Researcher: How does the starting nanobody sit on its target, a HicA family toxin from Thioalkalivibrio?

Target: MGFGANKRQVSHREFTRVLRHLGFEVNKKQGKGAHEKWVHPEFRGAKRVVLVSEHNQPFAKGILRAMIDQTGLKPQEFYRCLDDPKRAMEILER

Starting design: EVQLVESGGGVVQPGGSLRLSCVASRIISNLKHIAWYRQTPGNQRDWLATITSDDFTAYADSVKGRFTVSRDNAKNTVYLQMNSLRPEDTALYYCRDLIRKYWGQGTLVTVSS

Backbone model:
Amino acid sequence: MGFGANKRQVSHREFTRVLRHLGFEVNKKQGKGAHEKWVHPEFRGAKRVVLVSEHNQPFAKGILRAMIDQTGLKPQEFYRCLDDPKRAMEILER
Amino acid sequence: EVQLVESGGGVVQPGGSLRLSCVASRIISNLKHIAWYRQTPGNQRDWLATITSDDFTAYADSVKGRFTVSRDNAKNTVYLQMNSLRPEDTALYYCRDLIRKYWGQGTLVTVSS
């Protein structure tokens, strides 16, 4: 399944950078409390909505996994995008 | 209806330079994730370069160091600066919106003596 996928801590900055590279846009008007709503109009055949905490601390593993699932990426794909920004471009090109 | 329009193609000598432009054909939201491709007859379109909405850039090995993608948000335009052009760069050049999947019509670049 995921090579190295669940071992690295991930910050808000790092997670949202991957979202931006994939073409998600934040809509802060739609968020509640300390959460941002990130929307992609159509990624892999579906509208995707990811709810992201605005904290600067690394995400807890369970929360991180839930957010990755909301993107429509497999965990391995997410970590590859995190480690190499070009991976997001390759995914969009397909 | 065409959403993207490329311009700036033409005939240049080997070693020359051209700057291509990609603009929307109608007033739309800002250009975000834009990629450049090129195509020769009988072949698939080859990816060359991408620029994201936050100005991250990536390049194919074949053009790295010679081509530069950039953005001018005030003009809502994405550029491809092509330097040190070679005859094998002769192709029809397209820009593509990677999010909405729009293609432009293409602009022809010919590199010959």

Modeller: Its CDR1 reaches target Arg20, His21 and Glu25, CDR2 covers His21, Pro85, Lys86 and Met89, and CDR3 rests on Leu92. Numbering is sequential along each chain. All structures and outcomes here are unverified predictions, not measurements.

Researcher: Binder His33 hydrogen-bonds to the backbone of target Arg20 and His21 and contacts Leu92; Asp54 grazes the first two. Could His33Tyr with Asp54His weaken the interaction?

Modeller: Yes, it likely weakens it greatly. No reliable pose emerges. Tyrosine may be too long to keep those bonds.

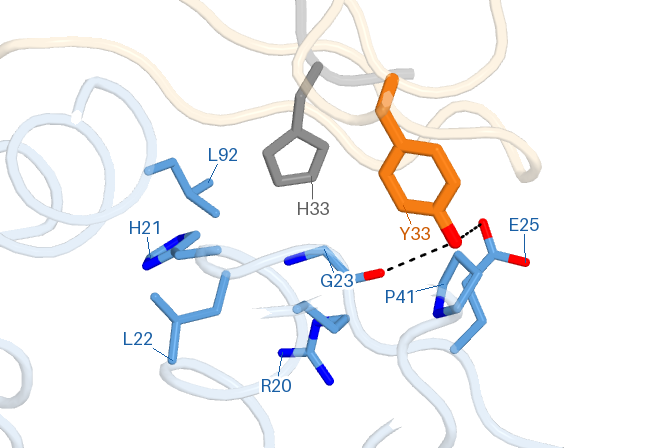
His33Tyr near target Arg20 and His21, with the old side chain gray, the new orange and the target blue. In every panel, a dashed line is a polar contact in that particular model; the text counts only contacts that most of the models share.

Researcher: Binder Ala58 touches target Lys86; Ile99 touches Gly23, Pro41 and Leu92. How does binding shift with Ala58Val and Ile99Leu?

Modeller: It is predicted to shift upward, making this the running best. Val58 adds target Met89, perhaps filling a gap, while Leu99 keeps Gly23 and Leu92. Binder Asp61 gains a salt bridge to Lys86.

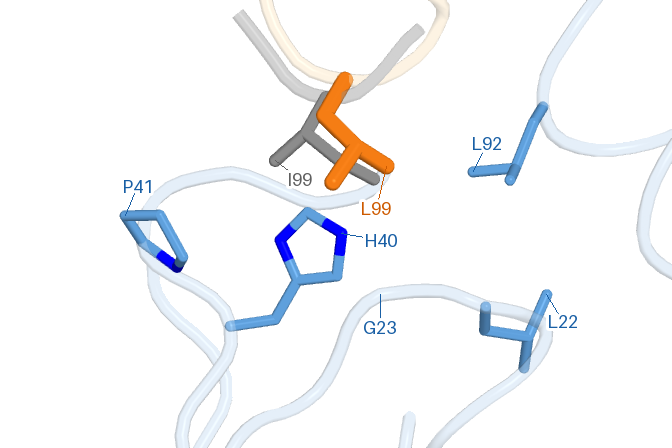
Ile99Leu near target Gly23, Pro41 and Leu92.

Researcher: Binder Asn30 has no stable contact; Phe56 lies against target His21 and Pro85. With Asn30Ser and Phe56Leu, would binding suffer?

Modeller: Yes, predicted binding suffers. Ser30 stays unengaged, Leu56 trades Pro85 for Arg20, and binder Arg96 loses its backbone bond to target Glu93. Either substitution could be responsible.

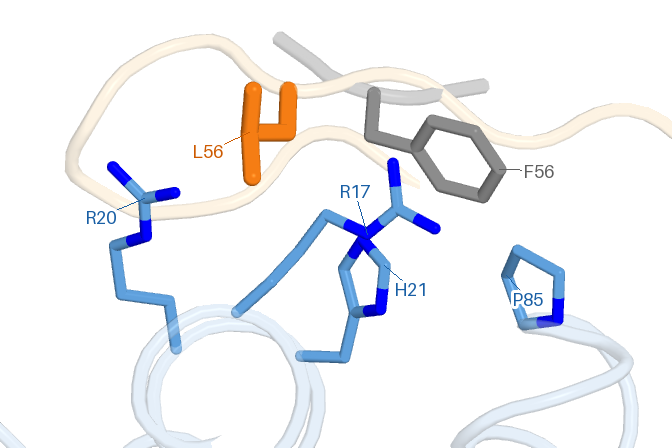
Phe56Leu near target Arg20, His21 and Pro85.

Researcher: Binder Leu98 rests on target Leu92; Lys101 bonds to the backbone of Leu92 and Arg94. Should Leu98Tyr with Lys101Tyr increase affinity?

Modeller: No; a large decrease is expected. The placement becomes uncertain, possibly because two rings crowd this helix end.

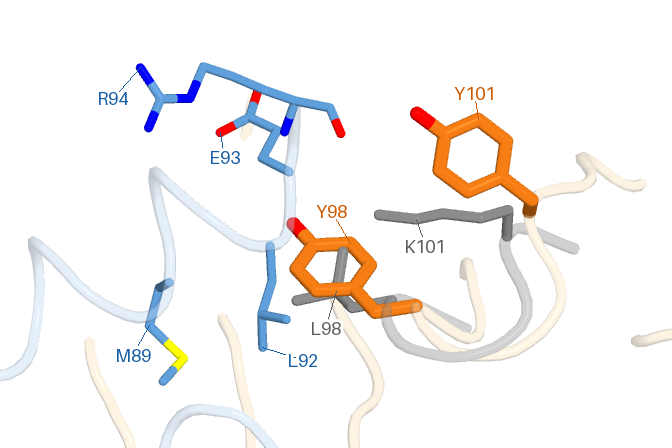
Leu98Tyr and Lys101Tyr, overlaid on the earlier pose, near target Leu92 and Glu93.

Researcher: Binder Tyr59 brushes target Lys86, and Arg96 bonds to Glu93's backbone. Are Tyr59His and Arg96Tyr bad news for binding?

Modeller: Yes, very bad news in the prediction, with no dependable pose. Removing a positive charge near the acidic Glu93 may contribute.

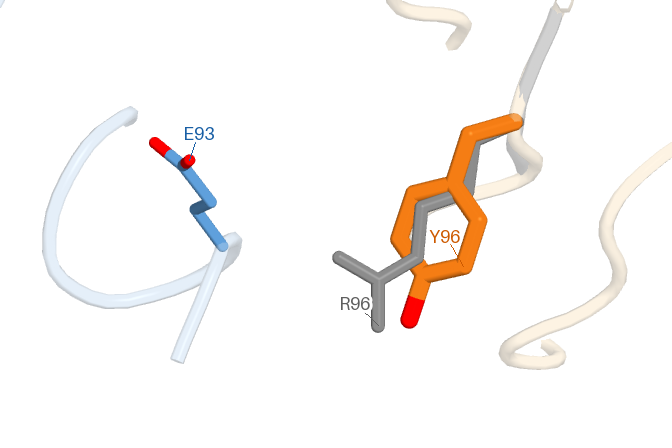
Arg96Tyr, overlaid on the earlier pose, near target Glu93.

Researcher: Binder His33 retains its backbone bonds, and Asp54 now forms a salt bridge with target Arg20. Could His33Trp with Asp54Leu weaken the interaction?

Modeller: Yes, likely by a lot. No convincing pose appears. Leucine cannot pair charges and tryptophan may not fit, though both rounds changing these positions leave their roles entangled.

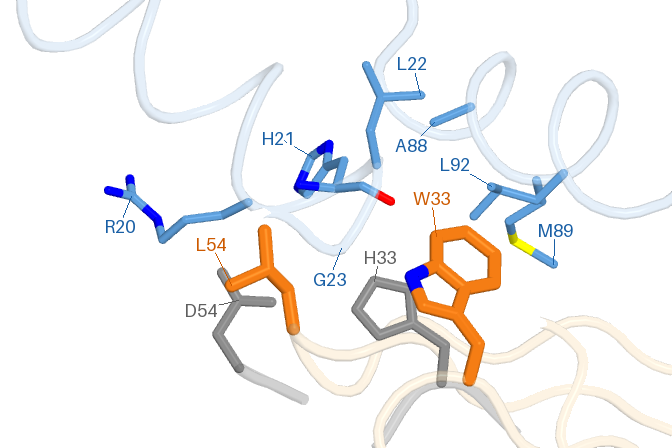
His33Trp and Asp54Leu near target Arg20 and His21.

Researcher: Binder Val58 contacts target Lys86 and Met89, while Tyr59 skims Lys86. How does binding shift with Val58Gly and Tyr59Trp?

Modeller: Downward, in the prediction. The nanobody moves, both new residues make only glancing contact, and binder Lys32 loses its salt bridge to target Glu25. Valine's bulk may have steadied the pose.

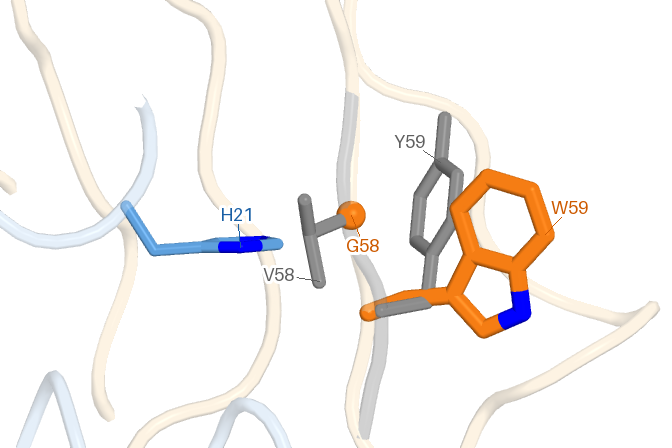
Val58Gly and Tyr59Trp near target His21, with the old binder overlaid on the new pose.

Researcher: Binder Lys32 pairs with target Glu25; Leu99 touches Gly23 and Leu92. With Lys32Arg and Leu99Ile, would binding suffer?

Modeller: No, it should hold steady, so the running best stands. Arg32 keeps the salt bridge and Ile99 swaps Gly23 for Pro41, though binder Asp61 loses target Lys86. Conserving charge and size probably limits the effect.

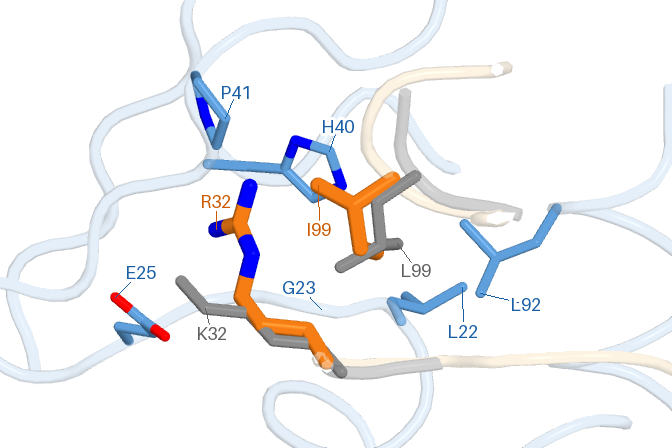
Lys32Arg and Leu99Ile near target Glu25, Pro41 and Leu92.

Researcher: Binder Leu99 and Lys101 both engage target Leu92, by side-chain and backbone contact respectively. Should Leu99Tyr with Lys101Gln increase affinity?

Modeller: No; a steep decrease is expected, with no trustworthy pose. The ring may be too bulky, or neutral glutamine a poorer partner for backbone oxygens.

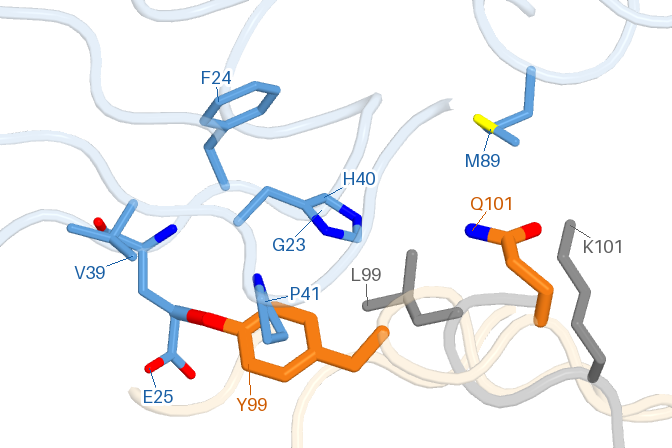
Leu99Tyr and Lys101Gln near target Gly23, His40 and Pro41.

Researcher: Binder Phe56 covers target His21 and Pro85; Tyr59 just reaches Lys86. Are Phe56Trp and Tyr59Met bad news?

Modeller: Yes, predicted binding falls. Trp56 only grazes His21, and Met59 remains peripheral. The larger ring may seat poorly.

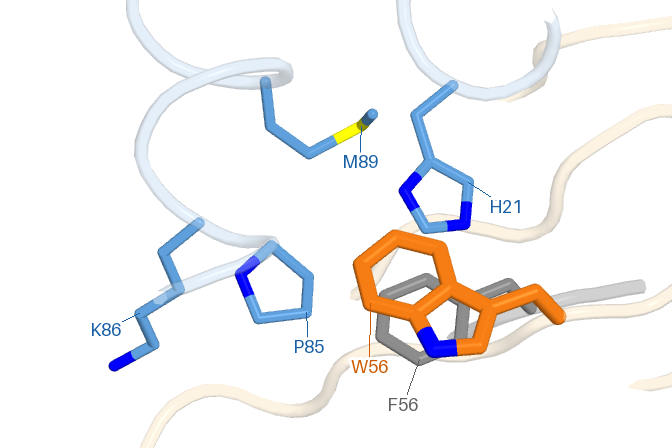
Phe56Trp near target His21 and Pro85.

Researcher: Binder Asp55 has no lasting contact, unlike Phe56 on target His21 and Pro85. Could Asp55Gly with Phe56Leu weaken the interaction?

Modeller: Unlikely; it should strengthen it, and this becomes the running best. Leu56 meets target Arg20 and His21, and binder His33 gains a backbone bond to Gly23. Since Phe56Leu fared worse alongside Asn30Ser, its partner seems to matter. Gly55 stays unengaged but may ease the loop's turn.

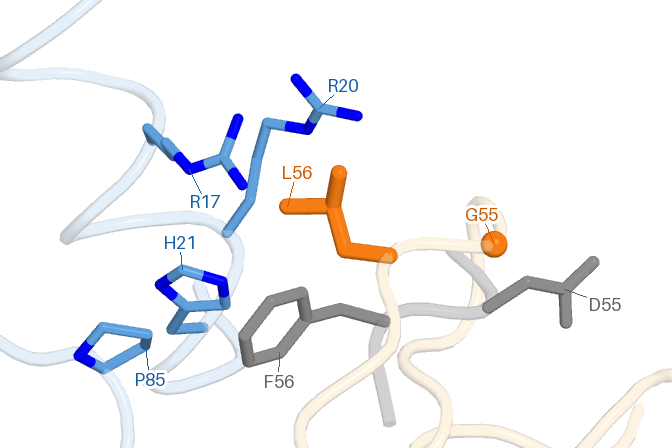
Asp55Gly and Phe56Leu near target Arg20 and His21.

Researcher: Binder Lys32 pairs with target Glu25, and Lys101 bonds to Leu92's backbone. How does binding shift with Lys32Asp and Lys101Val?

Modeller: Sharply downward, by prediction. In a different pose, Asp32 brushes target His35 and Val101 has no stable contact. Aspartate would likely repel Glu25, and valine's side chain cannot hydrogen-bond.

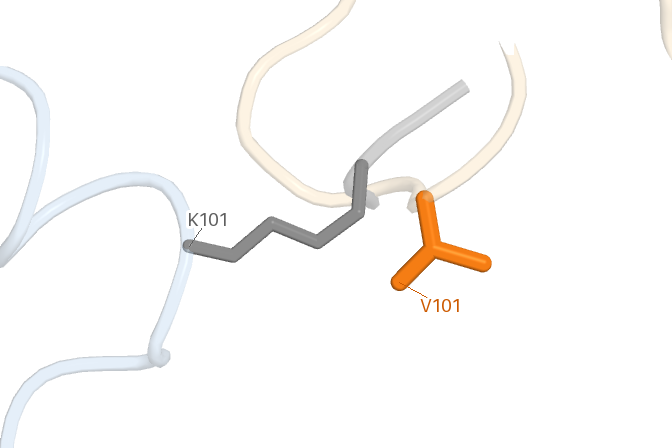
Lys101Val, with the old binder overlaid on the new pose and no target residue close enough to draw.

Researcher: Binder Val58 now touches target Pro85, Lys86 and Met89; Leu99 touches Gly23 and Leu92. With Val58Ala and Leu99Ile, would binding suffer?

Modeller: Yes, predicted binding suffers badly. Ala58 merely skims target His21, and Ile99 leaves Leu92 for His40 and Pro41. Isoleucine was tolerated alongside Lys32Arg, so I suspect the lost valine, although the background differs.

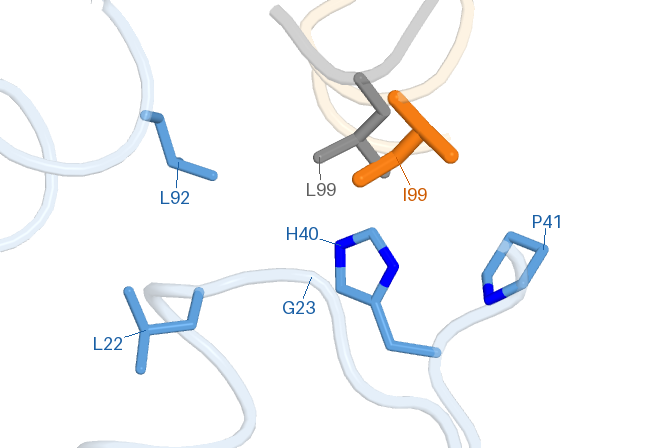
Leu99Ile near target His40, Pro41 and Leu92.

Researcher: Binder Thr50 contacts target Met89; Leu56 contacts Arg20 and His21. Should Thr50His with Leu56Asn increase affinity?

Modeller: No; a large decrease is expected. His50 gains a hydrogen bond to target His21, but Asn56 hardly engages, and binder Val58 and Leu98 lose Met89 and Leu92 respectively. The new bond apparently cannot offset that nonpolar packing.

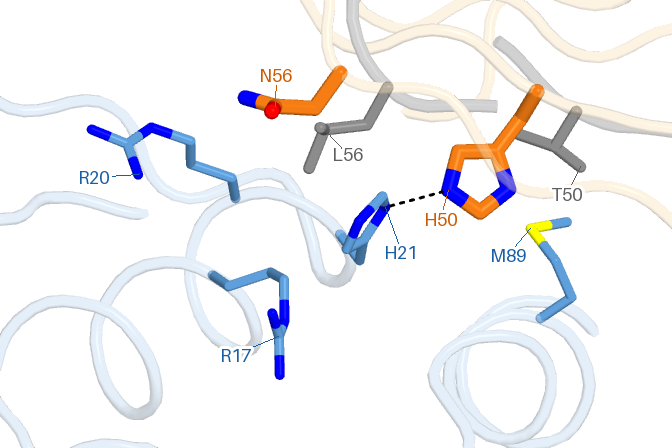
Thr50His and Leu56Asn near target Arg20, His21 and Met89.

Researcher: Binder Lys32 pairs with target Glu25, and Leu98 rests on Leu92. Are Lys32Asn and Leu98Glu bad news?

Modeller: Yes, predicted binding drops steeply, leaving no credible pose. Asparagine forfeits the charge pair, and glutamate probably suits neither the oily Leu92 nor the acidic Glu93.

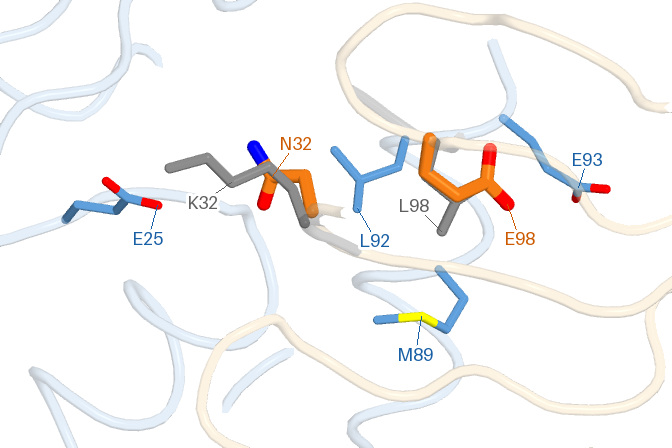
Lys32Asn and Leu98Glu, overlaid on the earlier pose, near target Glu25, Leu92 and Glu93.

Researcher: Binder Ser53 grazes target Glu25, while Leu98 contacts Leu92. Could Ser53Trp with Leu98Phe weaken the interaction?

Modeller: Yes, likely severely. Trp53 bonds to target Phe24's backbone and touches Glu25 and Val26, and Phe98 adds Glu93. Yet binder His33 loses its bonds to Arg20 and Gly23, suggesting the added bulk displaces it.

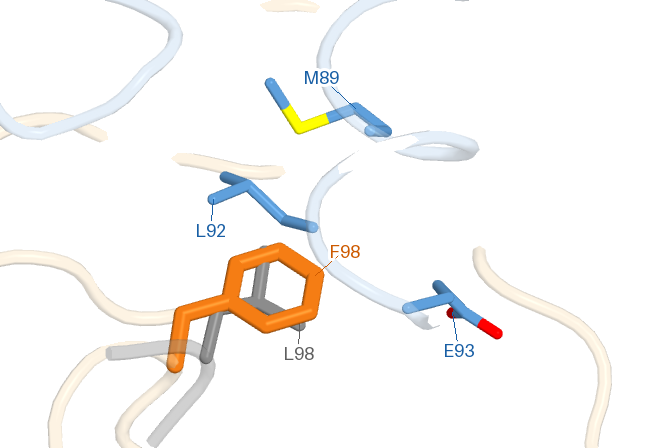
Leu98Phe near target Leu92 and Glu93.

Researcher: Binder Thr50 sits on target Met89, and Leu56 on Arg20 and His21. How does binding shift with Thr50Ile and Leu56Tyr?

Modeller: It is predicted to shift far downward. Ile50 keeps Met89, Tyr56 trades Arg20 for Pro85, and binder His33 loses its bond to Gly23. These modest changes don't fully explain the drop.

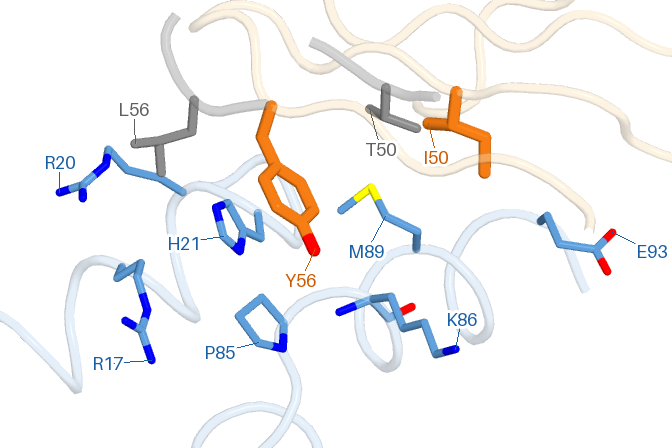
Thr50Ile and Leu56Tyr near target His21, Pro85 and Met89.

Researcher: Binder Lys32 pairs with target Glu25, and Thr52 touches His21. With Lys32Leu and Thr52Ala, would binding suffer?

Modeller: Yes, heavily in the prediction, and no pose is reliable. Leucine removes the charge, and alanine may fall short of His21.

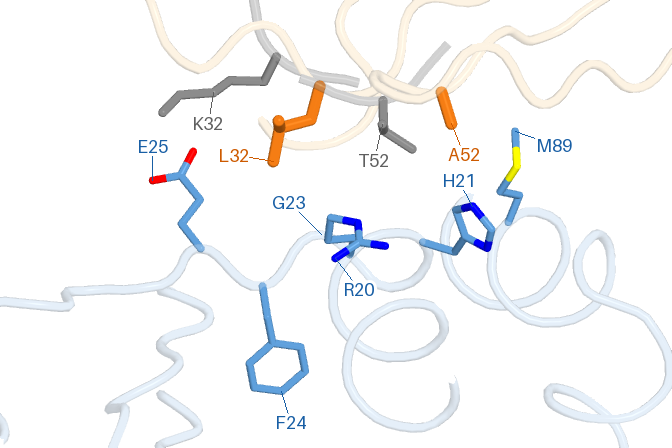
Lys32Leu and Thr52Ala near target His21 and Glu25.

Researcher: Which design is best overall?

Modeller: The one carrying Ala58Val, Ile99Leu, Asp55Gly and Phe56Leu. It is predicted to bind far better than the start, with a confidently modelled interface.

Final design: EVQLVESGGGVVQPGGSLRLSCVASRIISNLKHIAWYRQTPGNQRDWLATITSDGLTVYADSVKGRFTVSRDNAKNTVYLQMNSLRPEDTALYYCRDLLRKYWGQGTLVTVSS

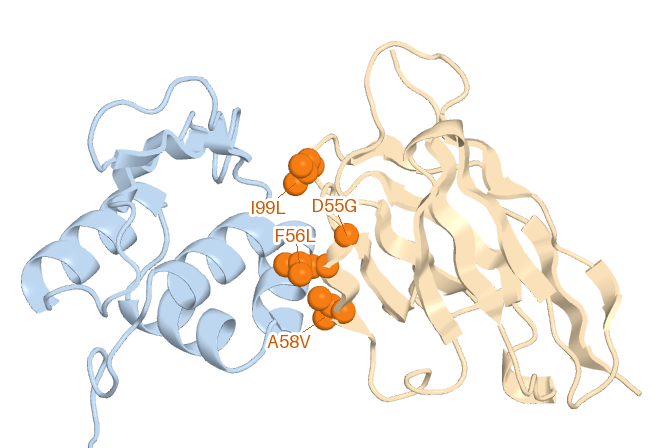
The final complex, target pale blue and binder pale orange, with changed side chains as orange spheres.

Researcher: What does this target want from a binder?

Modeller: The predictions favor medium-sized nonpolar side chains: binder Val58 on target Pro85, Lys86 and Met89, Leu98 and Leu99 on Leu92, and Leu56, accompanied by Gly55, on Arg20 and His21. Compact threonines at 50 and 52 meet Met89 and His21.

They also favor binder His33 bonding to the target backbone at Arg20, His21 and Gly23, Lys101 to Leu92's backbone, and Tyr37 to Glu93. Charges are complementary: a positive residue at binder position 32 faces target Glu25, while Asp54 and Asp61 face Arg20 and Lys86.

Substitutions came in pairs, so individual credit is tentative, but the predictions argue against shrinking position 58, removing the positive charge at 32 or 101, and introducing large aromatic rings, even when they add contacts.